# A helical minibinder on the strands and loops of CheD

The surface covered by the binder brought together both ends of the target chain and an exposed stretch of strand that runs into a loop. The target was the probable chemoreceptor glutamine deamidase CheD from Desulfosporosinus, and the binder was a helical protein of 63 residues. All structures and binding outcomes described here were computed, not measured.

Target sequence: MNKIIGIGEYAISQNAEDVLKTFALASCVAVTAYSPVLKVAGMIHIALPDPLDREDGKRRPGYYATTGVPLLIKRMGAEFECGIKDLQIKVYGGALSVRADDFFKIGPRNLLAVRDTLASMNLKIMEAQVGGTLSRSIAMDVRTGSISMTTLQINF

Starting binder sequence: MSKKEKEKKQKAFTKQLLKQYGEENAARIVWDLSIQLGLKEFREYVEENFPELKKYFEKLKKR

A model of the two together, with the target as the first chain:
């Protein structure tokens, strides 16, 4: 079954027939986690580095790198007993804006926050397809943890 | 870029999304990109000119 993950959302699955999908990662960053031992896959679609407001971070923890990445990992551990040492972590997105007036540099800021948060949890990134000027969409096969990626150019 | 040129590109892009992903996923992609890139006018253009996507935008607004 295709499980579509939008901005600030996450999903975890151990169903070998599931595919976790997220689309249109421009400045947003997807973080995937896979346990090859338990065949458990997780995906989160991060929108911003850090909440400005503690209450918003509690209300929408999946929106922010600093709350959303720990949320994904902790839920995989709590729900499926995935050991943190067994998780294969991959990161996608965080593109630079293709628009000339990108004053906020959201993509690079998201990438830095995701990297720092993962490092604080002693998680190494196995693969990264990040930066650049194209948006990315990914599909993660729950059976194998394999990820396919496509790109889209935004020229308007 | 003129408004007319921008809308022509937005139309072509949306048609490609529909062909590749179907209605529901195309609407999700338009929605997510409009947020990430600050392109509210793109979302409004699509809602006005692709009425088959309107029901999906209404679902996304409730989230």
């Amino acid at each position: 079954m295709n499980k579509i993950i939008g901005i600030g959302e996450y999903a975890i699955s151990q169903n070998a027939e599931d595919v976790l999908k997220t689309f249109a990662l421009a400045s947003c960053v997807a973080v995937t986690a896979y346990s090859p031992v338990l065949k458990v896959a997780g995906m989160i679609h991060i929108a911003l580095p850090d909440p400005l407001d503690r209450e918003d971070g509690k209300r929408r923890p999946g929106y922010y790198a600093t709350t959303g990445v720990p949320l994904l990992i902790k839920r995989m551990g709590a729900e499926f007993e995935c050991g943190i040492k067994d998780l294969q972590i991959k990161v996608y997105g965080g593109a630079l804006s293709v628009r000339a007036d990108d004053f906020f540099k959201i993509g690079p800021r998201n990438l830095l926050a995701v990297r720092d948060t993962l490092a604080s949890m002693n998680l190494k990134i196995m693969e990264a397809q990040v930066g650049g000027t194209l948006s990315r969409s990914i599909a993660m096969d729950v059976r194998t943890g394999s990820i396919s990626m496509t790109t889209l150019q935004i020229n308007f | 870029m003129s408004k007319k040129e921008k809308e022509k590109k937005q139309k072509a892009f949306t048609k490609q999304l529909l062909k590749q992903y179907g209605e529901e996923n195309a609407a999700r992609i338009v929605w997510d990109l409009s947020i990430q890139l600050g392109l509210k006018e793109f979302r409004e253009y699509v809602e006005e000119n692709f009425p088959e996507l309107k029901k999906y935008f209404e679902k996304l607004k409730k989230r």

In the starting model, helix 2 of the binder lay across target I7, E9 and the segment from F23 to C28. Helix 1 reached target F23 and the C-terminal residues I154 to F156, while helix 3 also touched F156. Each variant carried one change and was compared with its parent, the best design up to that point. Changes are numbered by binder position.

## Helix 2 at the loop around target S27

Q36->H scored below the parent, which was the starting design. Binder Q36 had formed hydrogen bonds to the backbone of target A24, A26, S27 and C28 and had packed against A26 and C28. A glutamine amide can both donate and accept hydrogen bonds from the end of a flexible arm, and a rigid imidazole probably could not reproduce that arrangement. The variant could not be placed on the target reliably, so its own contacts were uncertain.

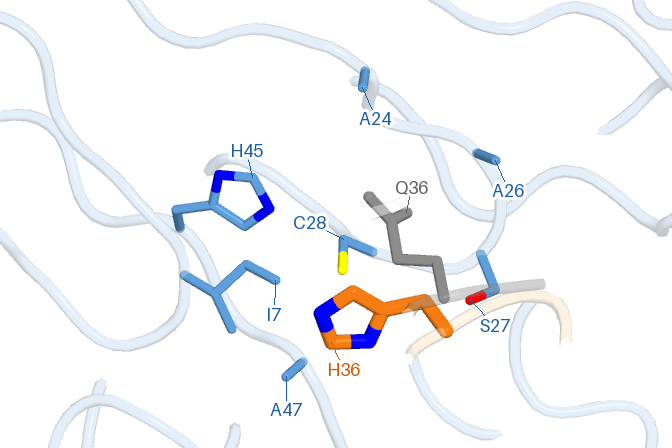
Q36->H beside target A24, A26, S27, C28 and H45, with the old side chain in gray, the new one in orange and target residues in blue. In every panel, a dashed line is a polar contact in that particular model; only those that persist from model to model count as bonds in the text.

With Q36->Y, predicted affinity was far lower. Again the model settled on no trustworthy binding arrangement. Tyrosine is much bulkier than glutamine and offers only a distant hydroxyl, which seemed a poor match for the closely spaced backbone groups of this target loop.

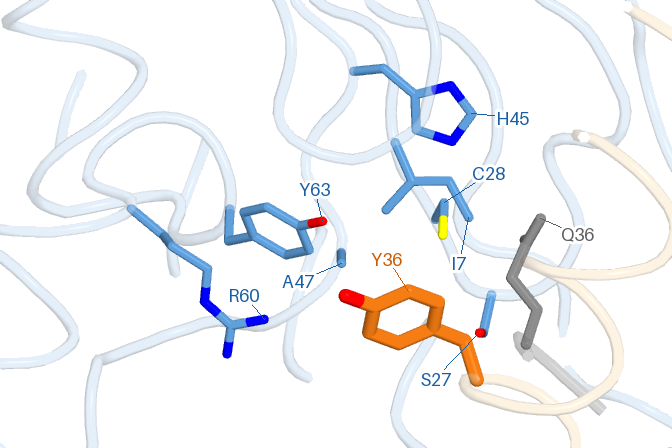
Q36->Y with target I7, S27, C28 and H45.

Q36->V was predicted to diminish binding. Its placement was also uncertain, although valine is small and has a side chain that cannot form hydrogen bonds. Excess bulk therefore seemed an incomplete explanation at this position, since what all three replacements lacked was the amide and its reach to the target backbone. Q36 was retained.

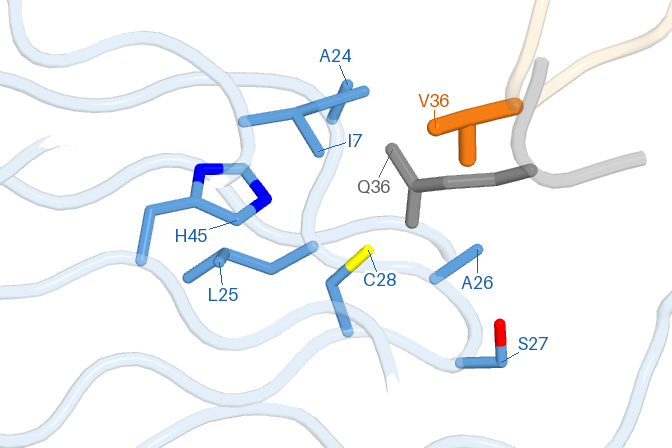
Q36->V with the target segment from A24 to C28.

## The strand face around target F23

N25->F scored below the parent. Binder N25 had rested against target F23, and the variant gave no dependable model of the complex. Although aromatic rings often pack well together, this position also lay near the charged target K21, and a large nonpolar ring may have suited that setting poorly.

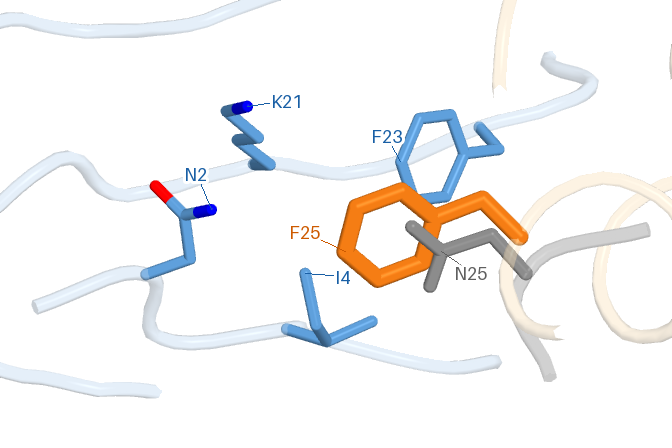
N25->F near target I4, K21 and F23.

R28->W was predicted to boost binding by a large margin. Binder R28 had formed a salt bridge with target E9, whereas the tryptophan lay against target I4, G6 and F23. Glycine has no side chain, so it can leave room for a flat ring between larger hydrophobic neighbors, and covering this patch probably outweighed the loss of an exposed ion pair. Contacts also appeared elsewhere, with binder L17 and I29 meeting target L152 and binder E24 meeting target I4. This variant became the parent.

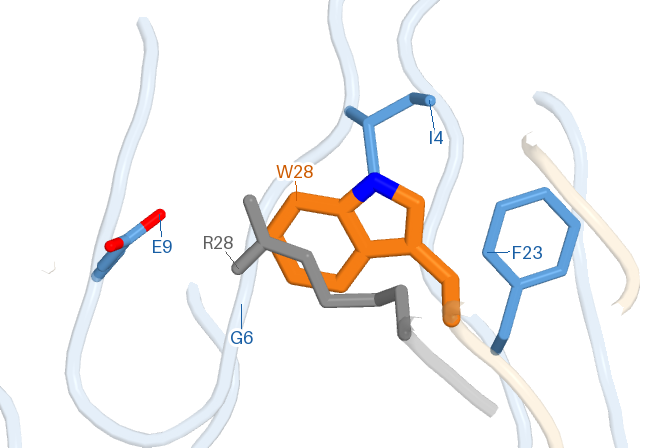
R28->W among target I4, G6, E9 and F23.

Predicted affinity was lower for Y21->F. In the new parent, binder Y21 formed a hydrogen bond with target T150. Phenylalanine packed against target L152 but lacked the hydroxyl needed for that bond. Because the two side chains differ only in this group, the result suggested that the polar tip contributed something that ring packing did not replace. Y21 stayed.

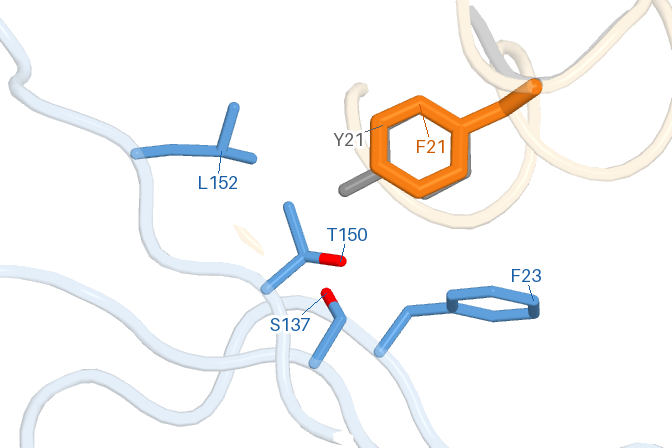
Y21->F with target F23, S137, T150 and L152.

N25->E scored far above the parent. Like the asparagine, the glutamate packed against target F23, but it also formed a salt bridge with target K21. Its extra methylene and negative charge apparently let it serve both neighbors, with the stem against the ring and the tip at the lysine. The earlier phenylalanine, though tested in a different parent, could have offered no such charge pairing. E25 was carried forward alongside W28.

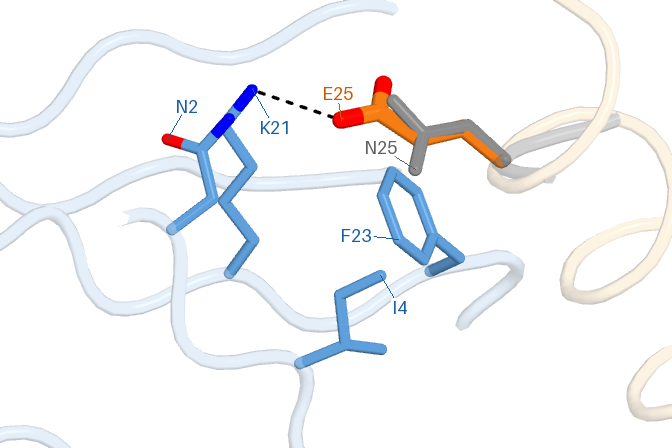
N25->E near target I4, K21 and F23.

For W28->N, predicted affinity was lower. The asparagine still touched target F23 but no longer reached I4 or G6, and a new contact between binder R63 and target E9 did not make up the difference. Together with the arginine comparison, this suggested that position 28 benefited from a broad ring spanning the patch. The parent kept W28.

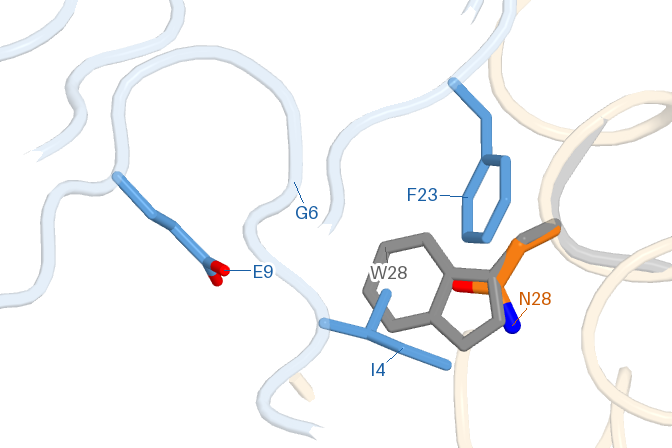
W28->N among target I4, G6, E9 and F23.

## Target I4 and I7 and the strand bearing L152

D32->N was predicted to boost binding. Both side chains packed against target I7, but the asparagine added a hydrogen bond to the backbone of target F23. The two residues are almost the same size, yet an amide can donate a hydrogen bond to a backbone carbonyl and a carboxylate cannot. Removing a charge from beside the nonpolar I7 may also have helped. The new parent thus carried N25->E + R28->W + D32->N.

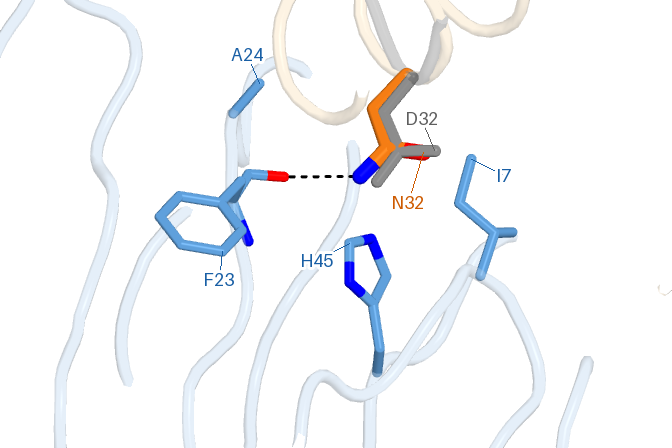
D32->N with target I7, F23, A24 and H45.

E24->D left predicted affinity about the same. Binder E24 had packed against target I4, which the shorter aspartate only grazed. That contact appeared to contribute little, and the parent was kept.

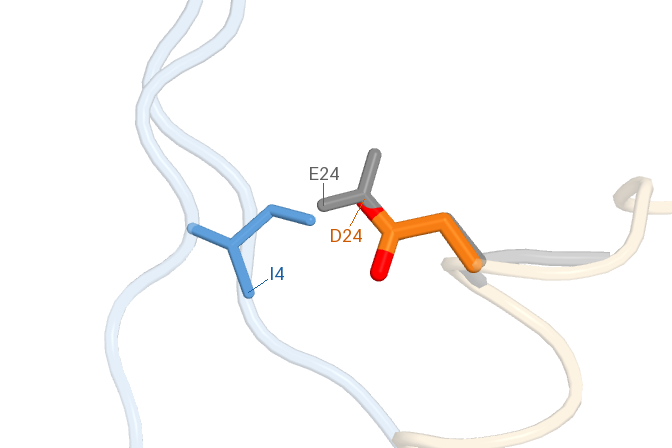
E24->D next to target I4.

N32->R scored far below the parent. The arginine remained against target I7 but lost the hydrogen bond to the F23 backbone. Other contacts along helix 2 disappeared too: binder E24 left target I4, binder I29 left target A24, and binder I35 left target I7. The long, charged side chain probably did not fit the space and disturbed the seating of the helix.

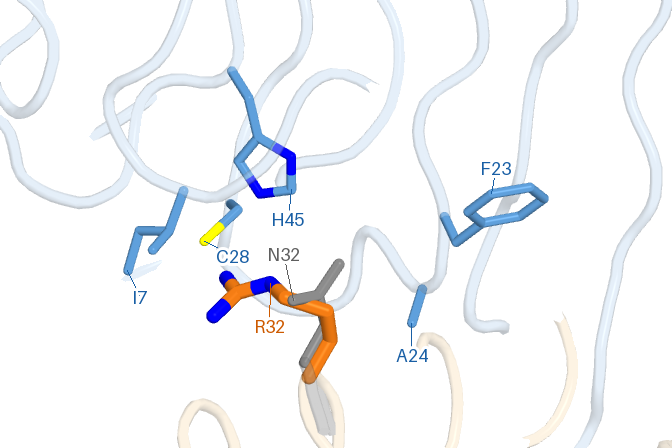
N32->R with target I7, F23, A24, C28 and H45.

L17->R was predicted to diminish binding sharply. Binder L17, on helix 1, had packed against target L152, and the variant's position on the target could not be established with confidence. Putting a charged guanidinium group into a leucine pairing may have been unfavorable, or the change may have upset the binder's own packing. The model did not distinguish these possibilities, and L17 was retained.

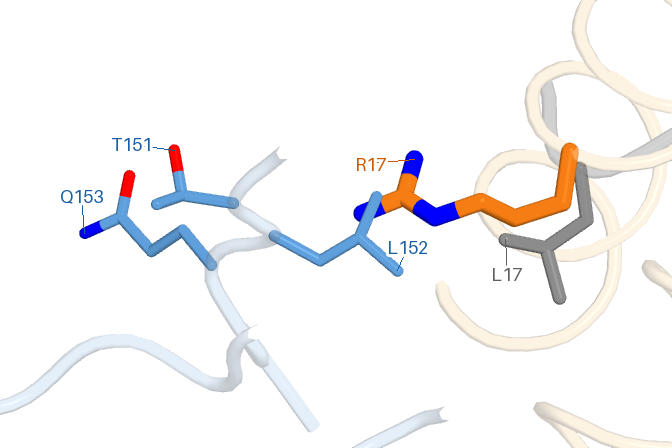
L17->R, overlaid on the parent's pose, near target T151, L152 and Q153.

Predicted affinity was far lower with N32->Y. The tyrosine lay against target G6 and I7 but did not make the asparagine's hydrogen bond to the F23 backbone. Across the residues examined here, the small neutral amide scored best, the similarly sized acid scored below it, and both large side chains scored far below it. Position 32 therefore appeared to need a hydrogen bond donor of compact size.

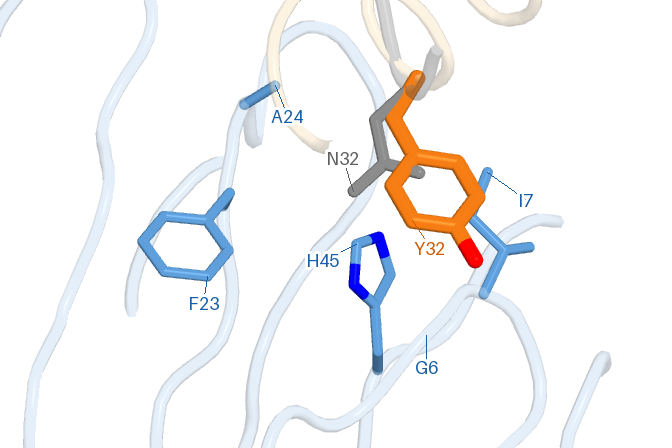
N32->Y with target G6, I7, F23, A24 and H45.

E24->H scored level with the parent. Histidine, like aspartate before it, made only glancing contact with target I4. Neither shortening the side chain nor removing its negative charge had mattered appreciably, which suggested a tolerant position at the rim of the interface. E24 remained in place.

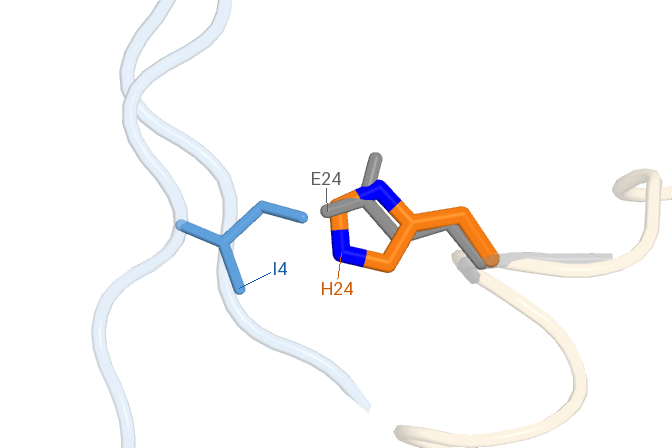
E24->H next to target I4.

## Contacts with target E9 and the C-terminal segment

R63->K made no appreciable difference to predicted affinity. In this parent, the binder's C-terminal R63 formed a salt bridge with target E9, and lysine formed one as well. Either long, positively charged side chain seemed adequate, so R63 was kept. Because both preserved the charge, the comparison did not show how much the bridge itself was worth.

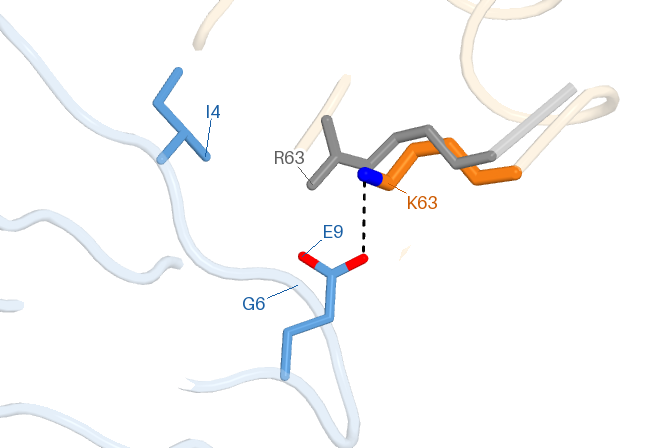
R63->K near target I4, G6 and E9.

K9->R scored about the same as the parent. Binder K9 had packed against target N155 and F156. The arginine kept the N155 contact and added a hydrogen bond to its backbone, but no longer packed against F156. The gain and loss may have balanced, or both may have been minor at the end of the target chain. The change was not adopted.

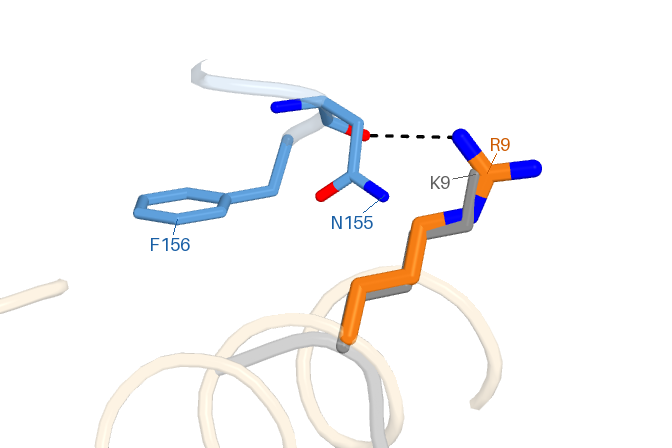
K9->R beside target N155 and F156.

With I29->N, predicted affinity was essentially unchanged. Binder I29 had packed against target F23, A24 and L152, whereas the asparagine only brushed these residues and S137. Binder L17 also lost its contact with L152. The contacts did not explain why so much lost packing cost so little. The result did suggest that the large penalty for L17->R involved more than separation from L152. The parent retained I29.

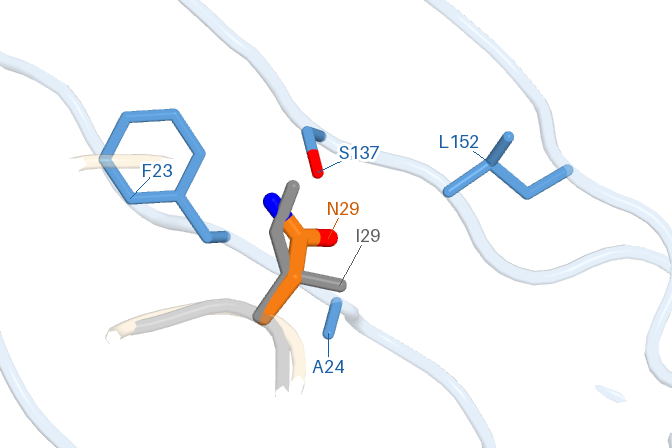
I29->N with target F23, A24, S137 and L152.

## The assembled interface

The best design overall carried N25->E + R28->W + D32->N, all on helix 2. It scored far above the starting design, and its interface was modelled with confidence.

Final binder sequence: MSKKEKEKKQKAFTKQLLKQYGEEEAAWIVWNLSIQLGLKEFREYVEENFPELKKYFEKLKKR

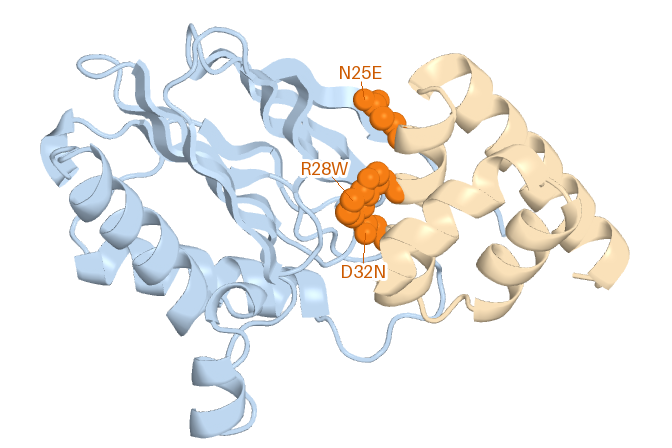
The final complex, with the target in pale blue, the binder in pale orange and the side chains that differ from the start as orange spheres.

## What the target surface wants from a binder

The predictions favored a helix that presented distinct chemistry at successive turns along the strand and loop around target F23. Binder position 25 did best with glutamate, which paired with target K21, and position 28 with tryptophan, which covered target I4, G6 and F23. Positions 32 and 36 favored amides that bonded to the target backbone, with the short asparagine at F23 and the longer glutamine at A24 and A26 to C28.

On helix 1, the predictions favored tyrosine at position 21, with its hydroxyl directed to target T150, and leucine over arginine at position 17. Binder F13, L33, L39 and F42 supplied hydrophobic contacts with the target's C-terminal residues, but their importance was not tested. Positions 9, 24, 29 and 63 tolerated the replacements examined, although only basic residues were tried at 9 and 63.

The predictions argued against large side chains or an acid at binder position 32, histidine, tyrosine or valine at 36, phenylalanine at 21 or 25, and arginine at 17. They also disfavored arginine or asparagine at 28, where a broad ring on the target's nonpolar patch was preferred even to a salt bridge.